The surface this binder covers is mostly helical, running from a cluster of charged side chains through a methionine and an alanine to a phenylalanine. Aromatic loop residues lie just beyond, and a patch of strand sits alongside. It belongs to small ribosomal subunit protein uS7 from Lactobacillaceae, and the binder is a 65-residue helical minibinder.

Target sequence: MPRKGHVQKAEVIPDPMYNSKLVTSLINRLMIDGKRGTASKIIYSAFDLIKEETGNNPVEVFEKAMENVMPVLEVKARRVGGSNYQVPIEVRPDRRTTLALRWIAQYSRSRGEHTMTERLAREIMDAANETGASVKKREDTHKMADANRAFAHYRW

Starting binder: GLEEEAMKFREELEKKYPDPKEVAYQIADKIKELLREGKEDEAKELIKLFQKVQQEVYAKEAAEE

The two are predicted to dock like this:
Amino acid sequence: MPRKGHVQKAEVIPDPMYNSKLVTSLINRLMIDGKRGTASKIIYSAFDLIKEETGNNPVEVFEKAMENVMPVLEVKARRVGGSNYQVPIEVRPDRRTTLALRWIAQYSRSRGEHTMTERLAREIMDAANETGASVKKREDTHKMADANRAFAHYRW
Amino acid sequence: GLEEEAMKFREELEKKYPDPKEVAYQIADKIKELLREGKEDEAKELIKLFQKVQQEVYAKEAAEE
Repeated sequence: MPRKGHVQKAEVIPDPMYNSKLVTSLINRLMIDGKRGTASKIIYSAFDLIKEETGNNPVEVFEKAMENVMPVLEVKARRVGGSNYQVPIEVRPDRRTTLALRWIAQYSRSRGEHTMTERLAREIMDAANETGASVKKREDTHKMADANRAFAHYRW
Repeated sequence: GLEEEAMKFREELEKKYPDPKEVAYQIADKIKELLREGKEDEAKELIKLFQKVQQEVYAKEAAEE
């Protein structure tokens, strides 16, 4: 029986426009049905909008957004003695990147702007300024983990 | 008893806070207050409630993917 977790880790090739592995990872996260070209056009257009709006290097804005969205703590469901608990755990660095990319993509899709380009650009700019739904998700994730950590020694 | 009092507290919070995450945070704040006051048995009952409310929040979020 093949092991579930025996997956070869593909090396991430930097994107051709900004030479950034992180940008490639965002493209991979937004890609639907293998449509890399569509995802790339959305991201590069969003970065053009960020440059136009902020006057800053859009990769640097995106890196700041990622830094602000990456969680360091989360909860993991555990079953102990017939009871379900949420156990606080430290998030490994590679998972921090995965979660932040997931949340930026997810909350961009939930925004009200007309195009995905605008949604993504606005979410990234909000996150770089420590606001928006992706940052709120990080904050909520930390709040729950901290609460569970504070009460850990009162569990039976 | 304490369980009935905890359920009444949850019901009061749900009237005030439509967001269930906020209900969970208010329960967590009350637990901290009870622990500072030395009311450990009341705090333990609310910790059970906090875990239940928290699990409901995460189950709801998973369903909304």

All structures and outcomes here are computed rather than measured, with each substitution's effect inferred from how a structure prediction model rates the interface.

In the starting design, the binder's helix 2 places K21 and Y25 against the target's D140, and A28, I31 and K32 around the target's F151. Helix 3 brings F50 to that same ring, Q54 and Y58 to the strand patch, and E61 to the target's K137. Each mutant is compared with its parent, meaning the best design up to that point.

F50→V is predicted to impair binding. In the parent, this helix 3 phenylalanine rests against the target's A147 and F151. Valine is also hydrophobic, but it is much shorter and less comfortable in a helix, so it probably cannot fill the same space. The mutant has no reliable modelled placement, leaving its contacts unknown, and F50 stays.

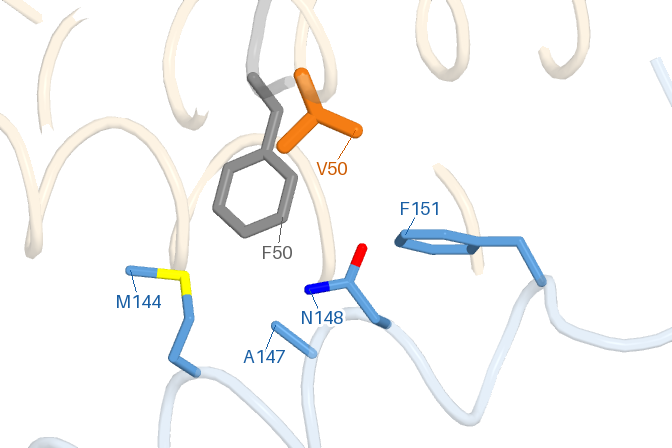
F50→V beside target M144, A147, N148 and F151, with the old side chain in gray, the new one in orange and target residues in blue. Dashes in these pictures mark polar contacts in a single prediction; the description keeps to bonds found in a majority of the models.

I31→V, on helix 2, leaves predicted binding about the same. Valine is one carbon smaller than isoleucine, yet it still touches the target's F151. The binder's A24 also picks up a contact with the target's M144, to no clear benefit. The extra carbon seems dispensable, and the starting design remains the parent.

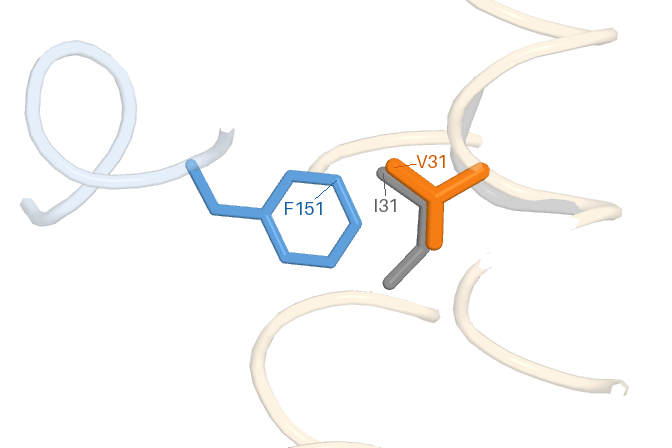
I31→V next to the target's F151.

L35→M is computed to be roughly neutral. The leucine, further along helix 2, leans on the target's Y154, while the more flexible methionine reaches both Y154 and F151. Meanwhile the binder's K32 loses touch with F151, so the gain and loss may cancel. The substitution is not kept.

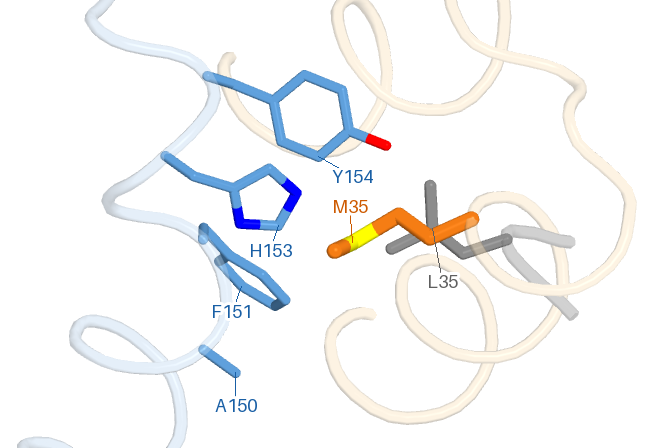
L35→M with target A150, F151, H153 and Y154.

K21→L + Y25→F + I31→M, all on helix 2, is predicted to improve binding. Leucine keeps the contact with the target's D140 while removing a positive charge near the target's K136. Phenylalanine gives up the tyrosine's hydrogen bond to D140 but lies against the target's D140, K143 and M144. Methionine meets the target's F151, as isoleucine did.

A plain ring may suit the methionine and lysine carbons around position 25, but the substitutions arrive together, so none can take the credit alone. This mutant becomes the parent.

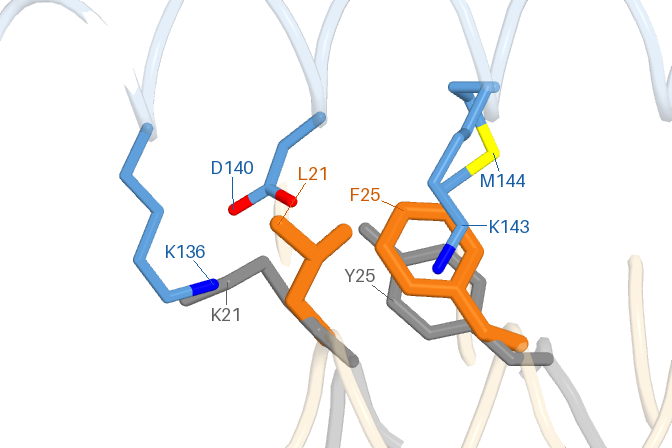
Y25→F and K21→L among target K136, D140, K143 and M144.

L35→M, made in this new background, has little effect on predicted binding. Here leucine already touches both F151 and Y154 of the target, and methionine keeps only Y154. The F151 contact has now been both gained and lost at this position without consequence, suggesting that either hydrophobic side chain will do. Leucine is retained.

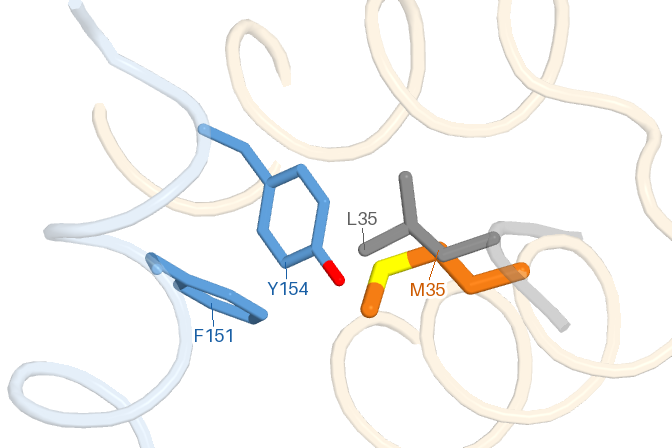
L35→M near target F151 and Y154.

F50→H is computed to be unfavorable. The parent's phenylalanine sits against the target's M144 and A147, whereas histidine only grazes M144 and N148. The binder's A28 also loses its contact with the target's F151. Histidine offers a ring, but a smaller and more polar one. Taken with the valine result, this suggests that position 50 needs both bulk and hydrophobicity.

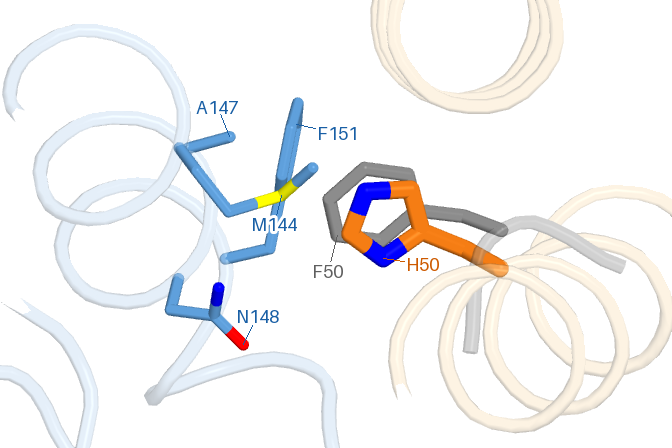
F50→H facing target M144, A147, N148 and F151.

A28→Q + K32→L + Y58→L is predicted to impair binding severely. In the parent, A28 and K32 flank the target's F151, while Y58 on helix 3 covers the target's V75, Q86 and M144. Glutamine might crowd a space that suits alanine, and leucine might cover the strand patch less well than tyrosine. However, the mutant cannot be positioned with any certainty, and the blame cannot be divided among its substitutions. All are dropped.

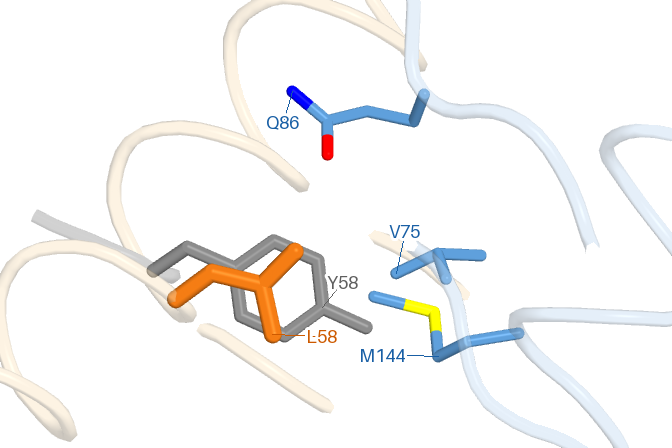
Y58→L with target V75, Q86 and M144.

For Q54→N, the computed effect is strongly unfavorable. The glutamine extends from helix 3 to touch the target's Q86 and M144 and form a hydrogen bond with N148. Asparagine carries the same amide on a chain one carbon shorter, and keeps only the M144 contact. Reach appears to matter here, since an amide can only make its hydrogen bond if it gets close enough to its partner.

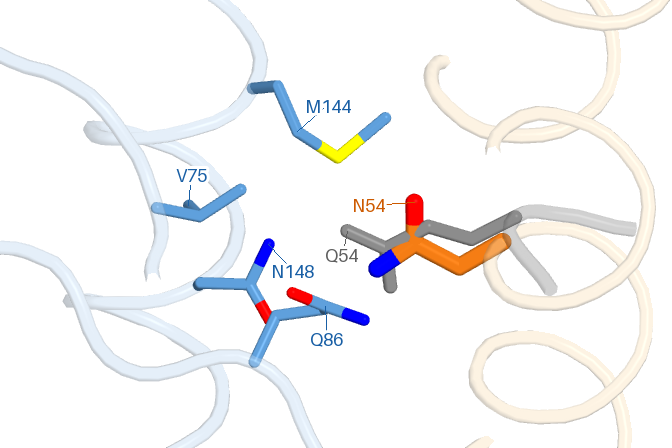
Q54→N among target V75, Q86, M144 and N148.

F25→E is predicted to impair binding sharply. The parent's ring lies across the target's D140, K143 and M144. Glutamate removes that broad nonpolar face and would bring a negative charge close to D140. Either could explain the loss, though the model finds no dependable arrangement of the complex in which to check.

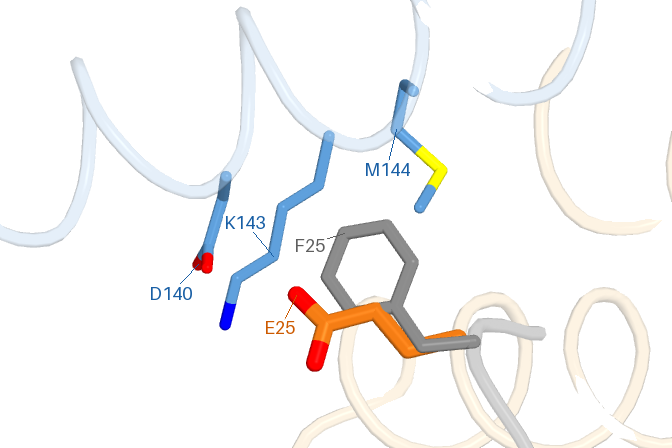
F25→E beside target D140, K143 and M144.

F25→Y + Y58→D + E65→R is computed to be highly unfavorable. How this mutant would sit on the target is unresolved, so only the parent's contacts offer clues. Tyrosine at 25 was compatible with the starting interface, and E65, at the binder's tail, only brushes the target's R102 and Q106. That makes Y58→D the likeliest suspect, since it replaces a ring lying on the target's V75, Q86 and M144 with a short, charged group. No mutant isolates it, however, and the parent is unchanged.

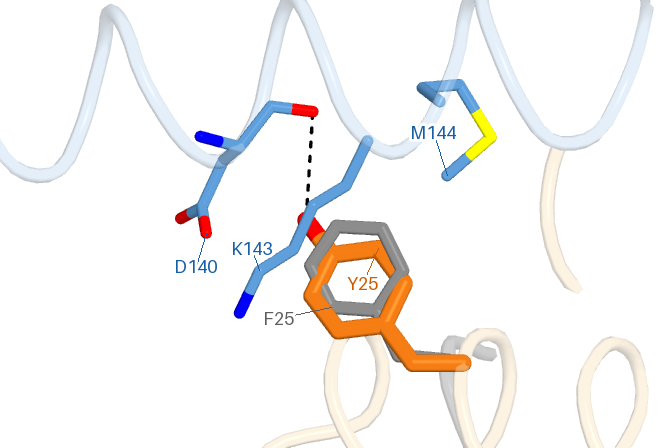
F25→Y with target D140, K143 and M144.

L21→K is predicted to improve binding. Leucine simply rests against the target's D140, whereas the restored lysine forms a salt bridge with it. Elsewhere, the binder's Q51 gains a contact with the target's F151 as A28 and K32 lose theirs.

Lysine made no such bridge in the starting design, where Y25 was hydrogen bonded to D140, so removing that hydroxyl may have freed the aspartate for a new partner. It also appears that the earlier triple mutant gained despite K21→L. The new parent carries K21, F25 and M31.

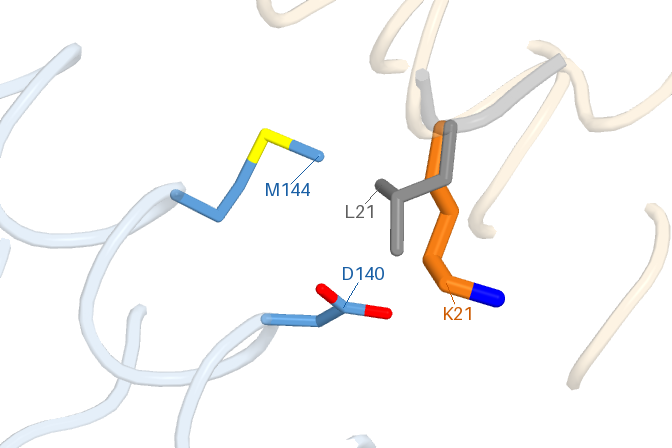
L21→K next to target D140 and M144.

Q51→F, on helix 3, comes out as unfavorable in the computation. The new ring keeps glutamine's contact with the target's F151 and adds one with R155, and the binder's K32 returns to F151. But the binder's I47 comes away from F151, and the salt bridge from K21 to the target's D140 disappears. The bulkier side chain may shift the whole binder, costing more at a distance than it gains locally.

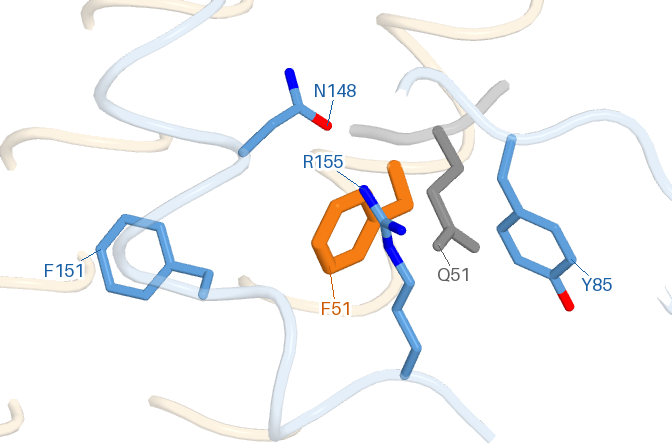
Q51→F among target Y85, N148, F151 and R155.

With F25→R, predicted binding is greatly impaired. Arginine would replace the ring lying on the target's D140, K143 and M144, and although it could in principle pair with D140, it would also put a positive charge near K143. No trustworthy bound structure emerges. Since glutamate fares badly too, the shared problem is plausibly the loss of a flat, uncharged surface.

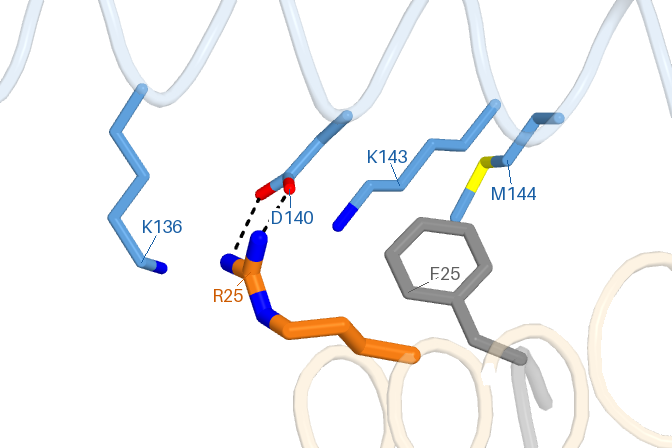
F25→R facing target K136, D140, K143 and M144.

Q51→E makes no appreciable difference to computed binding. Glutamate leaves the target's F151, touches Y85 instead and forms a salt bridge with R155. A charge pair is not automatically a gain, because both partners must give up some contact with water, and here it may only make up for what is lost. The parent keeps Q51.

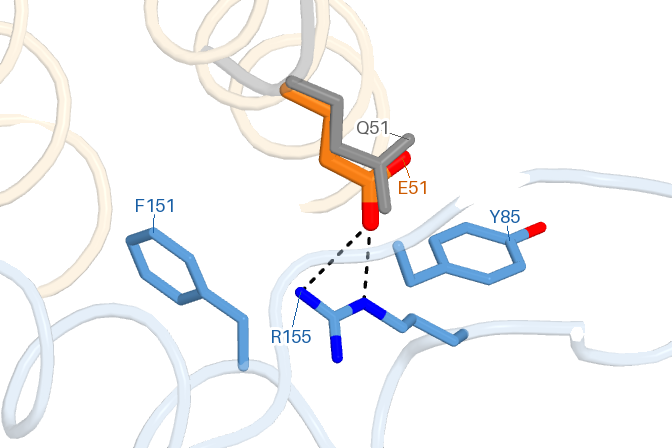
Q51→E with target Y85, F151 and R155.

E61→K is computed to be very unfavorable. In the parent, this helix 3 glutamate forms a salt bridge with the target's K137. Lysine puts a positive charge beside that same residue, turning attraction into repulsion, which probably accounts for the size of the effect. E61 stays.

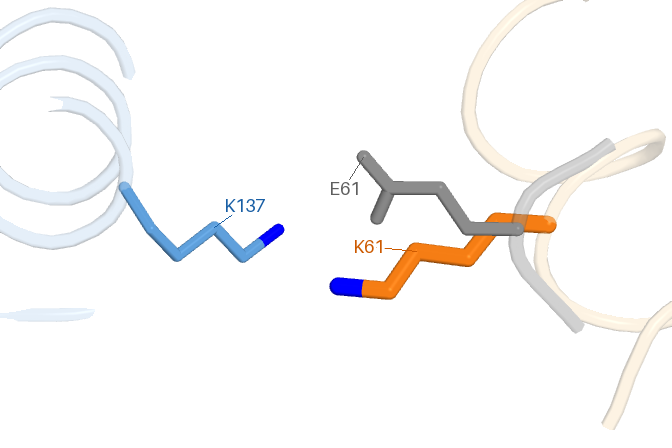
E61→K beside the target's K137.

M31→A is predicted to improve binding. Despite its size, alanine still touches the target's F151. The binder's A28 and K32 regain their contacts with that ring as Q51 loses its own, and the binder's K44 now meets the target's Y154. A smaller side chain may let helix 2 settle more closely around F151. Trimming isoleucine to valine was neutral, though, so the benefit may need a larger cut or this particular background. Alanine is kept.

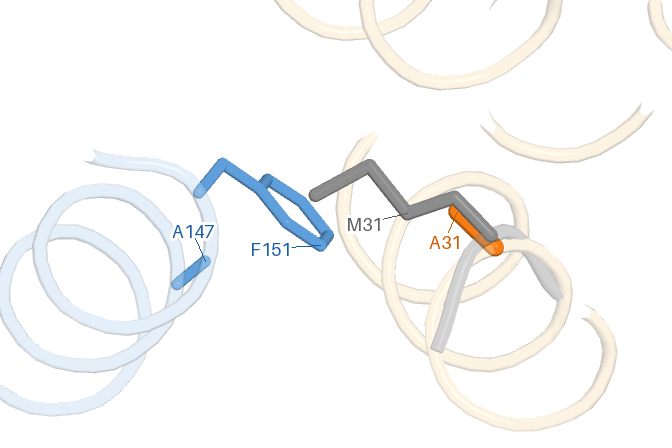
M31→A near target A147 and F151.

This mutant is the best design of the series. It differs from the start by Y25→F + I31→A, and its predicted binding is far better, with a confidently modelled interface.

Final binder: GLEEEAMKFREELEKKYPDPKEVAFQIADKAKELLREGKEDEAKELIKLFQKVQQEVYAKEAAEE

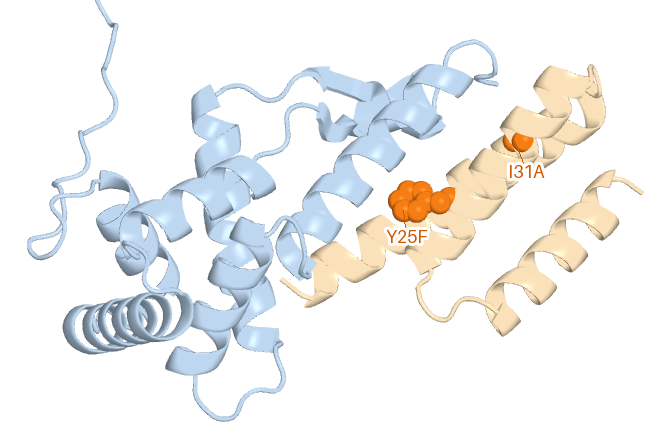
The whole final complex, with the target in pale blue, the binder in pale orange and the side chains that differ from the start as orange spheres.

For this face of uS7, the predictions favor a hydrophobic center built around the target's M144, A147 and F151. Phenylalanine suits binder positions 25 and 50. Alanine is preferred to methionine at 31, where it joins the binder's A28, K32 and I47 around F151. Toward the strand patch, position 54 favors glutamine, long enough to hydrogen bond with the target's N148. Tyrosine at 58 also looks worth keeping, although that evidence comes only from combined substitutions.

At the charged end of the site, the predictions favor complementary partners: lysine at binder position 21 for the target's D140, and glutamate at 61 for the target's K137. There is more freedom at 35, which accepts leucine or methionine, and at 51, which accepts glutamine or glutamate. The changes they argue against are a charge of either sign at 25, a smaller or more polar side chain at 50, a bulky ring at 51, a shorter amide at 54 and a positive charge at 61.